The target is a macro domain-containing protein from Sutterella; macro domains are best known for binding ADP-ribose. The binder is a nanobody of 119 residues, and both chains are numbered sequentially from their first residue. All structures and all effects on binding given here are computed by a structure prediction model, and none has been measured in a laboratory.

Target sequence: MQPCAISVIKGDITTLDVDAIINSANRSLLGGGGVDRAIHRAAGRELLAECIELCGCPVGESRLTKGYALPARHVIHTVGPVWLGGASDEVETLRRAVTSALDIARDMKFETVACCCISRGIHRFPVDLAAKTTLEAMLAHDFAGRVTVCAYTDEDLEAYKALLPQ

Starting design: EVQLVESGGGVVQPGGSLRLSCAASGSIFEIFVMAWYRQAPGKQRELVALIRGDGFIYSADSVKGRFTISRVNAKDTVYLQMNSLRPEDTALYYCYMEAETENGEEEYWGQGTLVTVSS

Backbone model:
């Protein structure tokens, strides 16, 4: 069985026409900063209403919503860890978060998924370690579709490029 | 350390008004969400209203048109103006904040302020 096809781009995840985008969310699911803010603004107010009904999401888990006004049909809201120095199980928690997002993608039989760089913004996960952990989780997963990592910054883009065959 | 200090709770007659306030203090770099939750006896805590850092506002259907959330950015203070109060609004009201601090993104809760609407 072949692992999922993984590529990386620099861009705006809110513009991608895919089955689902994976959002870097907070435990409240109420919208935060960075990419989470951009996703909520692009999707419109109905996204927040659905997120409120979910009543939050624990760190390391994911929740599915519709995409509403996004070109993407769905949003997978994934709650990654806050980096606290590496002694609070942050690497394993990020691995679980990515795995939980791909569990949803597999179970929904999605073909195309775009993923932001989870925990990289305000959660301050170190860039190289986040890219390595995320890619390891994706390659270990049995999701068979295409995964596009959509980096917002050049720093994250270069970290993924360094780890992917080119 | 980051703290939320609530005020404005009390006893009021049906149809009356109260204004809750919540001031955030400490080393806060950016506030993403400020919100009011409430918990009535024997019920689950529920979201009443929120305001996001970009000014986007949500209010629960049960309070829409009666409660207004607002924020004073210079003071990191959120208000809940509560009008046309009903006995079913009786609850412990909690301030909630999600913000970037020196330790990254964190959630903060106030201790709660009691609102009693009684005839």
């Amino acid at each position: 069985m072949q692992p999922c096809a993984i590529s990386v781009i620099k861009g705006d995840i809110t513009t991608l026409d895919v089955d689902a985008i994976i959002n870097s969310a907070n435990r409240s699911l109420l919208g935060g900063g960075g990419v989470d803010r951009a996703i909520h603004r692009a999707a419109g107010r109905e996204l927040l209403a659905e997120c409120i009904e979910l009543c939050g999401c624990p760190v390391g888990e994911s929740r599915l919503t519709k995409g509403y006004a996004l070109p993407a049909r769905h949003v997978i809201h994934t709650v990654g860890p806050v980096w606290l120095g590496g002694a609070s199980d942050e690497v394993e928690t990020l691995r679980r978060a990515v795995t939980s997002a791909l569990d949803i993608a597999r179970d929904m039989k999605f073909e195309t998924v775009a993923c932001c760089c989870i925990s990289r913004g305000i959660h301050r996960f170190p860039v190289d370690l986040a890219a390595k952990t995320t890619l390891e989780a994706m390659l270990a997963h049995d999701f068979a579709g295409r995964v596009t990592v959509c980096a917002y910054t050049d720093e994250d883009l270069e970290a993924y490029k360094a780890l992917l065959p080119q | 350390e980051v703290q939320l200090v609530e005020s404005g709770g009390g006893v009021v007659q049906p149809g009356g008004s109260l204004r809750l306030s919540c001031a955030a203090s400490g080393s806060i770099f950016e506030i993403f969400v400020m919100a009011w939750y409430r918990q009535a006896p024997g019920k689950q805590r529920e979201l009443v209203a929120l305001i996001r850092g970009d000014g986007f506002i949500y209010s629960a259907d049960s309070v829409k048109g009666r409660f207004t959330i607002s924020r004073v950015n210079a003071k990191d203070t959120v208000y809940l103006q509560m009008n046309s109060l009903r006995p079913e609004d009786t609850a412990l009201y909690y301030c909630y904040m999600e913000a970037e601090t020196e330790n990254g993104e964190e959630e903060y809760w106030g201790q709660g302020t009691l609102v009693t609407v009684s005839s």

In its modelled pose, the starting nanobody, which is the first reference, uses all three CDRs. In CDR1, Phe32 lies against target Gly32, Gly33 and Ile122, and Val33 against target Leu30. In CDR2, Leu50 contacts Leu30 and Leu48, Phe56 contacts Arg45 and Leu48, and Tyr58 joins framework Leu47 on Ile52. Arg52 hydrogen-bonds His40. Acidic binder residues meet basic target ones: Glu30 with Arg37, Asp54 with Arg41, Glu100 with Arg124 and Glu107 with Arg27. In CDR3, Glu98 and Glu105 also hydrogen-bond Asn26, and Glu98 reaches Ser28.

## Mutant 1: Arg52Leu, Glu107Tyr

This mutant carries one substitution in CDR2, Arg52Leu, and one in CDR3, Glu107Tyr. Together they are predicted to weaken binding, and the reference stays. Arg52 loses its hydrogen bond to His40, and Leu52 only grazes Leu30, Arg45 and Leu48. Tyr107 still lies against Asn26 and Arg27, but the salt bridge to Arg27 is gone. A likely reason is that neutral tyrosine cannot replace glutamate's charge beside an arginine.

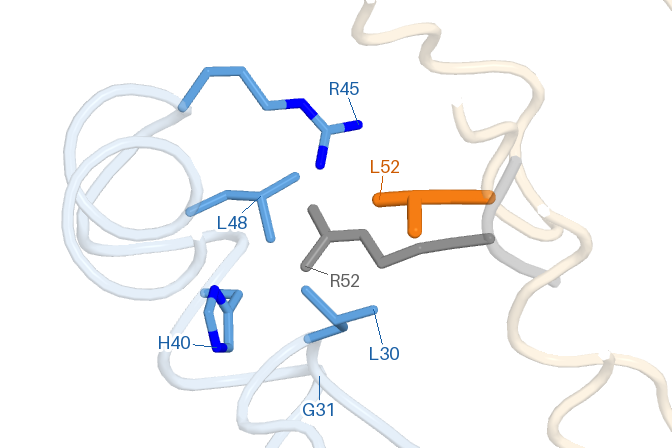
Close-up of Arg52Leu (old side chain gray, new one orange, target residues blue), with target Leu30, Gly31, His40, Arg45 and Leu48 drawn. Each close-up shows one of several predicted models, with close polar atoms joined by dashes; the discussion ignores those that don't recur across predictions.

## Mutant 2: Gly53Ala, Glu98Ile, Gly104Leu

Gly53Ala in CDR2 is combined with Glu98Ile and Gly104Leu in CDR3. Predicted affinity is essentially unchanged, so the reference is kept. Residue 53 has no steady contact before or after. Ile98 gives up the hydrogen bonds to Asn26 and Ser28 and keeps only light contact there, while Leu104 gains contact with Val82 and Arg124. Asp54 also loses its salt bridge to Arg41. The new nonpolar contact may offset the lost polar ones.

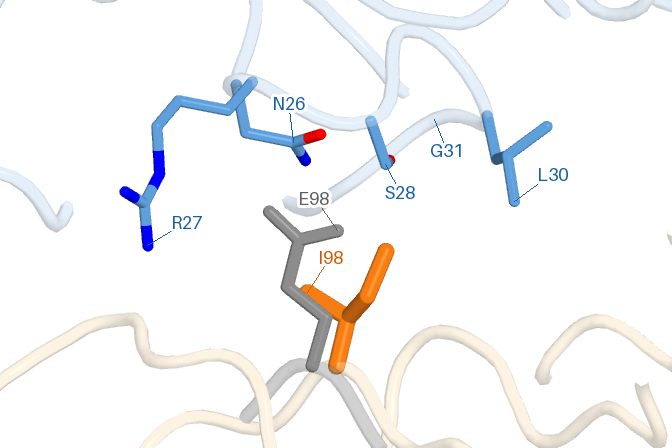
Close-up of Glu98Ile, with target Asn26, Arg27, Ser28, Leu30 and Gly31 drawn.

## Mutant 3: Phe32Pro, Asn103Leu

Phe32Pro changes CDR1 and Asn103Leu changes CDR3. The pair is predicted to destabilize the complex severely, and the reference stands. Phe32 had covered Gly32, Gly33 and Ile122, and Asn103 had only brushed Val82. The model no longer places this mutant reliably, so there are no new contacts to interpret. Proline's rigid ring, which lacks the aromatic surface of phenylalanine, is a plausible cause.

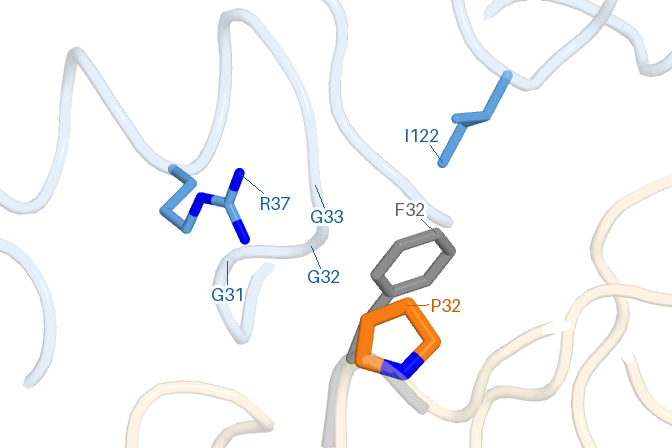
Close-up of Phe32Pro, with target Gly31, Gly32, Gly33, Arg37 and Ile122 drawn.

## Mutant 4: Phe32Leu, Asp54Tyr

Here Phe32Leu in CDR1 is paired with Asp54Tyr in CDR2. The mutant is expected to show greatly reduced affinity and is not carried forward. In the reference, Phe32 sits on the glycine loop and Ile122, and Asp54 forms a salt bridge with Arg41. Again the predicted pose is too uncertain to read. Tyrosine has no negative charge to offer Arg41, which may contribute, but the two substitutions are not separated here.

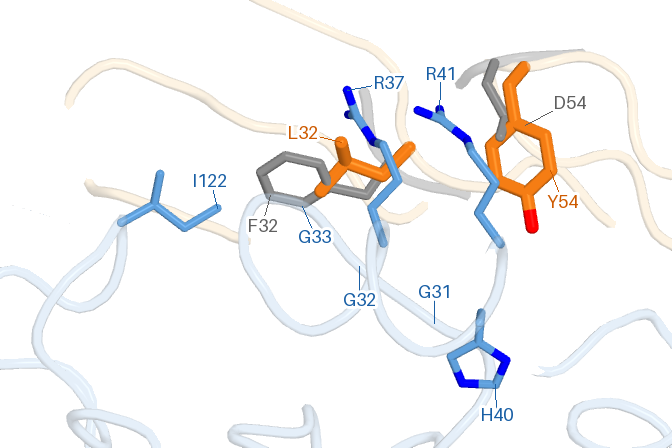
Close-up of Phe32Leu and Asp54Tyr, with target Gly31, Gly32, Gly33, Arg37, His40, Arg41 and Ile122 drawn.

## Mutant 5: Phe32Leu, Phe56Ile

Phe32Leu returns, this time with Phe56Ile in CDR2. Little change in binding is predicted, and the reference remains. Leu32 keeps Gly32 but drops Gly33 and Ile122; Ile56 loses Arg45 and touches Leu48 only lightly. Glu105 picks up Ile122, which may compensate in part. Leucine at 32 is therefore not ruinous in every setting, which throws more suspicion on Asp54Tyr in the previous mutant.

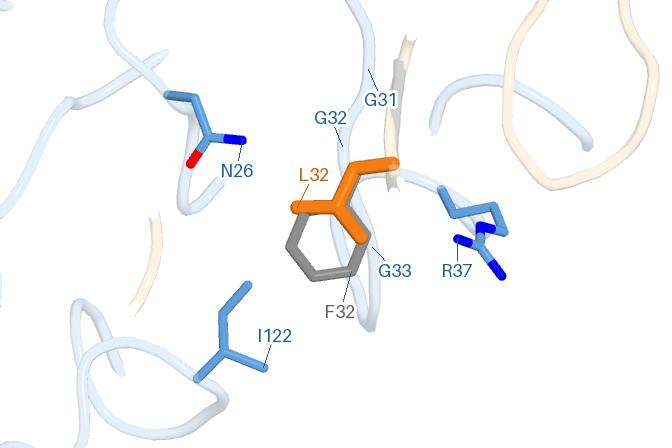
Close-up of Phe32Leu, with target Asn26, Gly31, Gly32, Gly33, Arg37 and Ile122 drawn.

## Mutant 6: Leu50Lys, Glu98Gln

The substitutions are Leu50Lys in CDR2 and Glu98Gln in CDR3. Predicted affinity falls sharply, and the reference is retained. Leu50 had rested on Leu30 and Leu48, while Glu98 had hydrogen-bonded Asn26 and Ser28. The mutant's pose cannot be trusted, so its contacts are unknown. Lysine places a charge where the reference has a nonpolar contact, a reasonable but unisolated explanation.

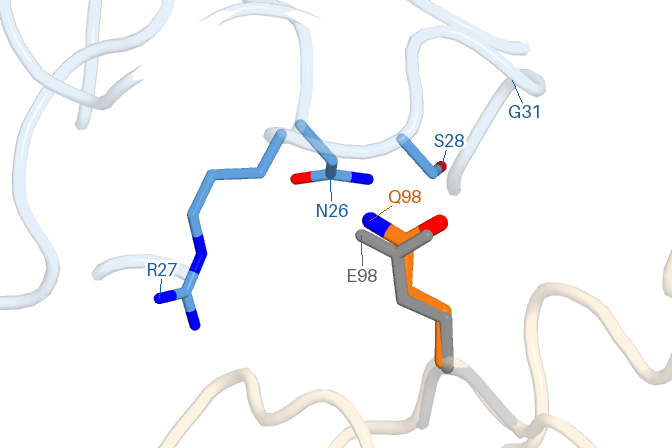
Close-up of Glu98Gln, the variant laid onto the earlier design's pose, with target Asn26, Arg27, Ser28 and Gly31 drawn.

## Mutant 7: Gly53Ala, Glu102Gly, Asn103Gly

Gly53Ala is combined with two glycines in CDR3, Glu102Gly and Asn103Gly. The mutant is predicted to bind about as well as the reference, which does not change. Residues 53 and 102 lack steady contacts in both versions, and Asn103 gives up only a faint touch on Val82. Nearby, Glu105 loses Asn26, while Glu106 gains a hydrogen bond to Asn26 and contact with Ile122. The small effect fits side chains that contribute little directly.

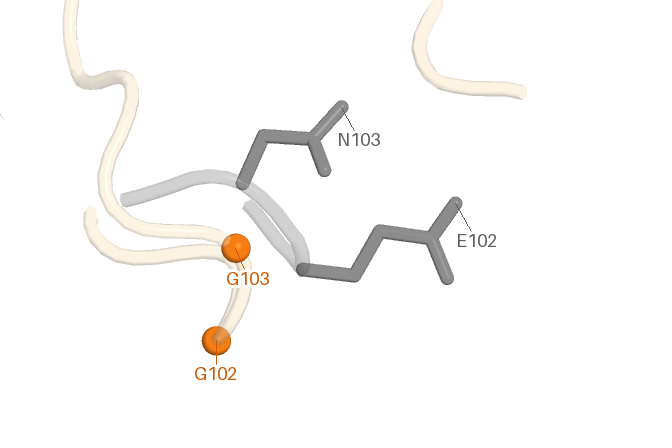
Close-up of Asn103Gly and Glu102Gly, where no target residue is close enough to be drawn.

## Mutant 8: Phe32Tyr, Leu50Val, Glu100Tyr

One substitution falls in each CDR: Phe32Tyr, Leu50Val and Glu100Tyr. As a set they are expected to reduce affinity, and the reference holds. Tyr32 keeps Gly32 and Ile122 but loses Gly33, and the shorter Val50 keeps Leu30 but loses Leu48. Tyr100 hydrogen-bonds Arg124 in place of the former salt bridge, and contact with Ile122 disappears. Tyr58 gains Ala49. The loss of a charge pair at Arg124 is one likely contributor.

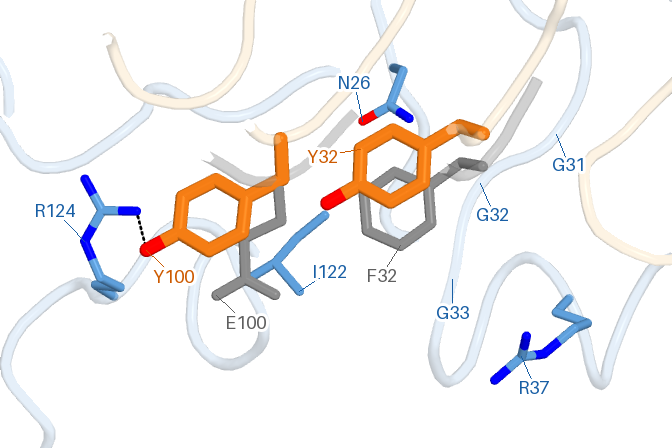
Close-up of Phe32Tyr and Glu100Tyr, with target Asn26, Gly31, Gly32, Gly33, Arg37, Ile122 and Arg124 drawn.

## Mutant 9: Phe32Leu, Leu50Ile, Glu98His

Phe32Leu now accompanies Leu50Ile and Glu98His. Binding is predicted to weaken, so the reference persists. Leu32 holds both glycines without Ile122, and Ile50 exchanges Leu48 for Ile52. His98 still hydrogen-bonds Asn26 and adds a bond to the backbone of Gly31, but no longer reaches Ser28. Elsewhere, the salt bridges from Asp54 to Arg41 and from Glu100 to Arg124 vanish. Those lost charge pairs may outweigh the local gains.

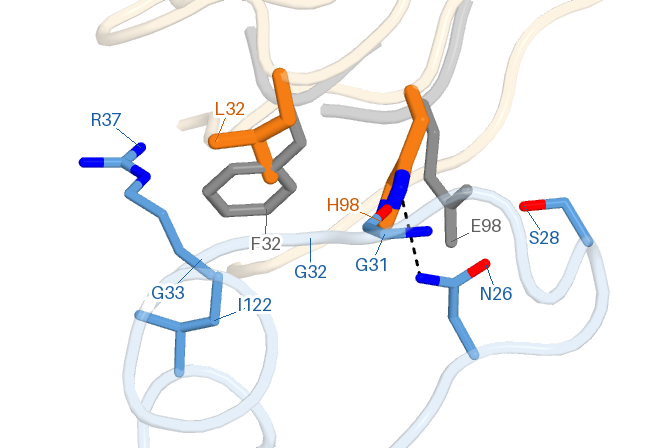
Close-up of Phe32Leu and Glu98His, with target Asn26, Ser28, Gly31, Gly32, Gly33, Arg37 and Ile122 drawn.

## Mutant 10: Phe32Asp, Arg52Asn, Phe56Val

Phe32Asp in CDR1 joins Arg52Asn and Phe56Val in CDR2. The combination is predicted to strengthen binding and becomes the new reference. Asp32 keeps Gly32 and forms a salt bridge with Arg37, although Gly33 and Ile122 are lost. Asn52 has no steady contact in place of the His40 bond, and Val56 retains Arg45 but not Leu48. Asp54 now pairs with both Arg37 and Arg41, and the backbone of Glu102 hydrogen-bonds Arg124, while Glu100 loses its salt bridge there. Added negative charge near Arg37 is a plausible benefit, though no single substitution can be credited.

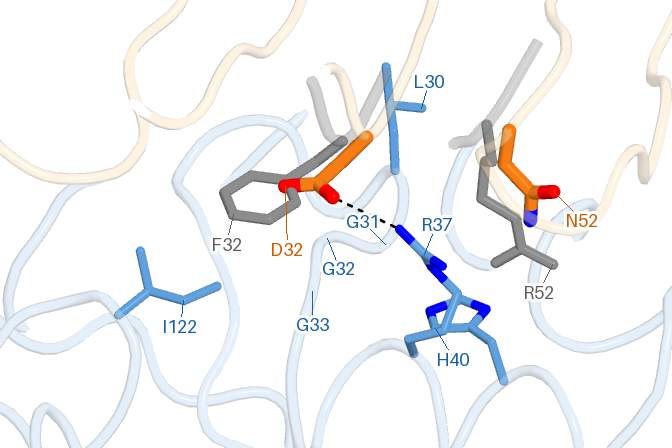
Close-up of Phe32Asp and Arg52Asn, with target Leu30, Gly31, Gly32, Gly33, Arg37, His40 and Ile122 drawn.

## Mutant 11: Asp32Glu, Asp54Asn, Glu107Asp

Each of these three substitutions, Asp32Glu, Asp54Asn and Glu107Asp, adjusts an acidic residue. The complex is predicted to be strongly destabilized, and the reference from mutant 10 is kept. Glu32 and Asp107 preserve their salt bridges to Arg37 and Arg27. Asn54 replaces its salt bridges with hydrogen bonds to Arg41 and the backbone of Arg37. The missing charge at 54 is the clearest loss, but the contacts do not fully account for so large a drop.

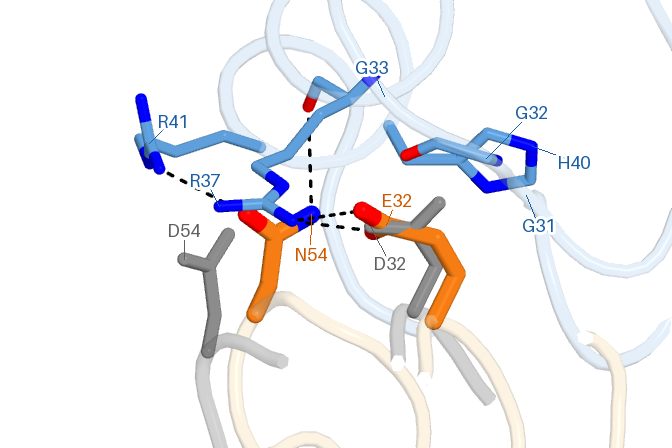
Close-up of Asp32Glu and Asp54Asn, with target Gly31, Gly32, Gly33, Arg37, His40 and Arg41 drawn.

## Mutant 12: Val33Ser, Leu50Phe

Val33Ser in CDR1 is tested with Leu50Phe in CDR2. A large fall in affinity is expected, and the reference is unchanged. Val33 had sat against Leu30, whereas Ser33 merely grazes Gly31. Phe50 keeps Leu30 and adds Leu48, so lost contact at 50 does not explain the result. Small, polar serine is a poor substitute for valine beside a leucine, which may be part of the answer.

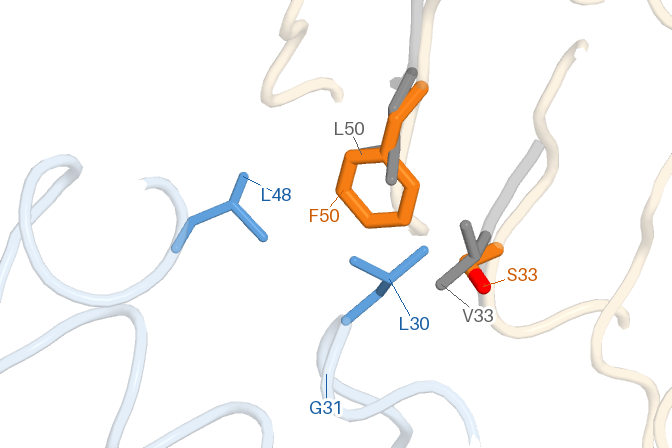
Close-up of Leu50Phe and Val33Ser, with target Leu30, Gly31 and Leu48 drawn.

## Mutant 13: Tyr58Glu, Gly104Ser, Glu107Ser

Tyr58Glu in CDR2 goes with Gly104Ser and Glu107Ser in CDR3. The mutant is predicted to bind far more weakly, and the reference stays in place. Glu58 actually gains contacts: a salt bridge with Arg45, plus Leu48 and Ala49 alongside the original Ile52. Ser104 shifts from faint contact with Ile122 and Arg124 to faint contact with Val82. Ser107, however, has no steady contact, and the uncharged side chain cannot restore the salt bridge to Arg27, a likely part of the cost.

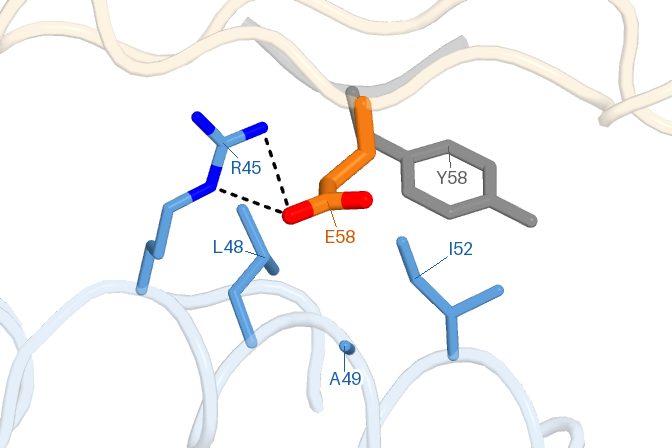
Close-up of Tyr58Glu, with target Arg45, Leu48, Ala49 and Ile52 drawn.

## Mutant 14: Phe29Asp, Asp32Leu, Gly104Leu

Phe29Asp and Asp32Leu alter CDR1, and Gly104Leu alters CDR3. Together they are predicted to destabilize the complex, leaving the reference as it was. Residue 29 makes no steady contact in either form. Leu32 keeps Gly32 but loses the salt bridge to Arg37, and Asp54 loses its own pairing with that arginine. Leu104 gains Val82. The loss of charge at 32 is a sensible partial explanation.

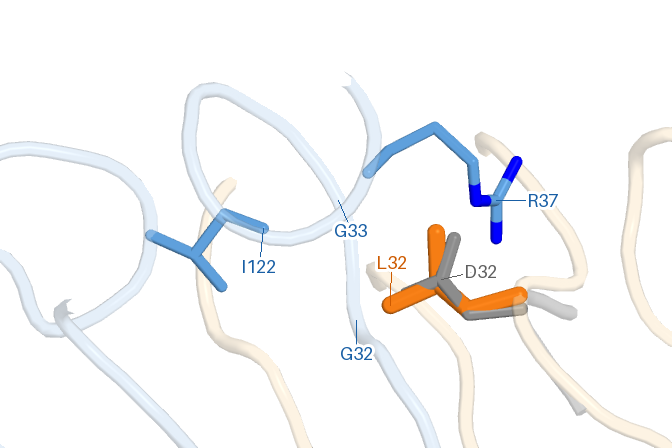
Close-up of Asp32Leu, with target Gly32, Gly33, Arg37 and Ile122 drawn.

## Mutant 15: Asp32Ser, Gly53Trp, Glu100Trp

Asp32Ser is joined by two tryptophans, Gly53Trp in CDR2 and Glu100Trp in CDR3. Predicted affinity drops steeply, and the reference is not replaced. Ser32 keeps Gly32 but not the salt bridge to Arg37. Trp53 gains firmer contact with Arg37, and Trp100 stays on Ile122. Glu106 takes over the salt bridge to Arg27 from Glu107. Losing the charge at 32 may matter, as may the bulk of the tryptophans; these effects cannot be separated.

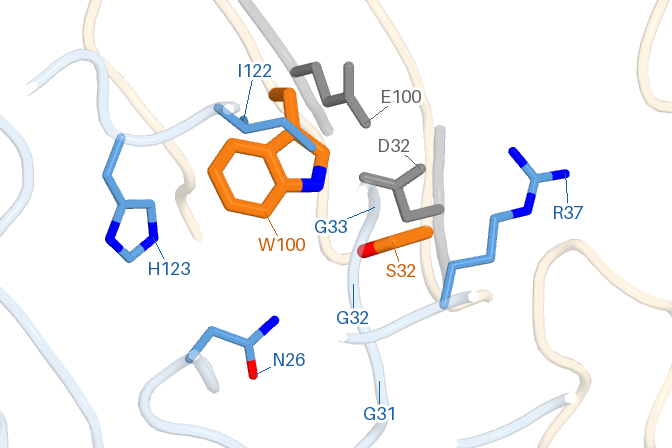
Close-up of Asp32Ser and Glu100Trp, with target Asn26, Gly31, Gly32, Gly33, Arg37, Ile122 and His123 drawn.

## Mutant 16: Val33Ile, Glu102Gln

The substitutions are Val33Ile in CDR1 and Glu102Gln in CDR3. No meaningful shift in binding is predicted, and the reference continues. Ile33 keeps Leu30 and adds Gly31. Gln102 retains the hydrogen bond from its backbone to Arg124, an interaction that does not depend directly on the side chain's charge. Both changes conserve the main contacts, consistent with the flat outcome.

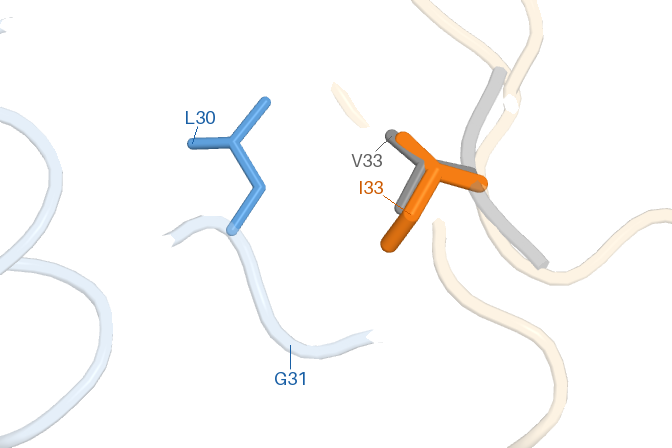
Close-up of Val33Ile, with target Leu30 and Gly31 drawn.

## Mutant 17: Gly53Ser, Tyr58Trp

Both substitutions, Gly53Ser and Tyr58Trp, lie in CDR2. They are predicted to stabilize the complex, and this mutant becomes the reference. Ser53 touches Arg37 as lightly as glycine did. Trp58 keeps Ile52 and adds Ala49, while Asn52 gains Arg37 and Glu105 gains Gly32. The salt bridge from Asp32 to Arg37 is lost. Tryptophan's larger aromatic surface suits the nonpolar Ala49 and Ile52, though serine's share remains unresolved.

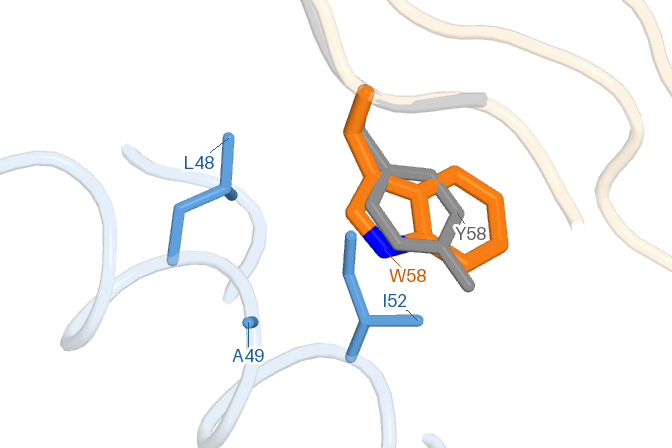
Close-up of Tyr58Trp, with target Leu48, Ala49 and Ile52 drawn.

## The final design

Mutant 17 is the best design overall, with a large predicted gain in affinity over the start. It carries Phe32Asp, Arg52Asn, Gly53Ser, Phe56Val and Tyr58Trp.

Final design: EVQLVESGGGVVQPGGSLRLSCAASGSIFEIDVMAWYRQAPGKQRELVALINSDGVIWSADSVKGRFTISRVNAKDTVYLQMNSLRPEDTALYYCYMEAETENGEEEYWGQGTLVTVSS

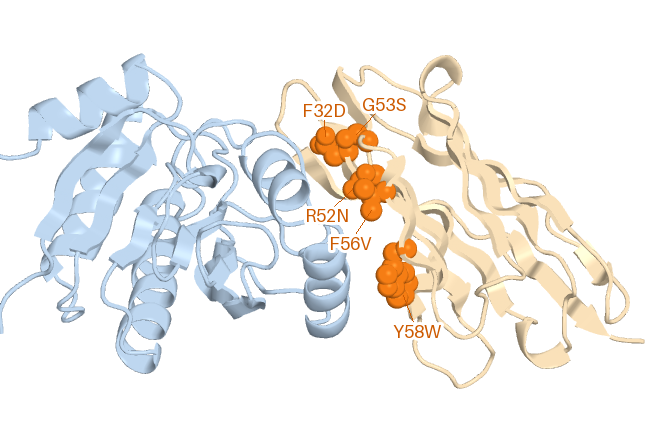
The whole final complex, with the target pale blue, the binder pale orange and the side chains that differ from the start shown as orange spheres.

## What this target wants from a binder

The predictions favor acidic side chains facing the target's arginines. Asp54 pairs with Arg37 and Arg41 in the final model, and both replacements tried there, tyrosine and asparagine, accompany large losses. Glu107 is best kept for Arg27: tyrosine, serine and even aspartate appear only in weaker mutants, always with other changes. At 32, aspartate belongs to the improved combination. In the final model its side chain hydrogen-bonds the backbone of Gly33 and its own backbone bonds Arg37, so its value need not rest on a salt bridge.

The nonpolar patch calls for a different chemistry. Valine or isoleucine at 33 suits Leu30, while serine looks risky. Leucine remains the favored choice at 50, since lysine, valine, isoleucine and phenylalanine all occur in weaker mutants. A broad aromatic at 58 fits Ala49 and Ile52, with tryptophan in the best design. Glutamate there made more contacts yet came with a large loss, a reminder that contact alone does not guarantee predicted affinity.

In CDR3, Glu100 is worth keeping over tyrosine or tryptophan, but position 98 is less clear: isoleucine was tolerated in one combination, while glutamine and histidine came with losses. Position 102 accepts glycine or glutamine, and 53 accepts alanine or serine, while tryptophan at 53 coincided with a sharp loss. Most substitutions were tested together, so these are preferences to test singly, not settled rules.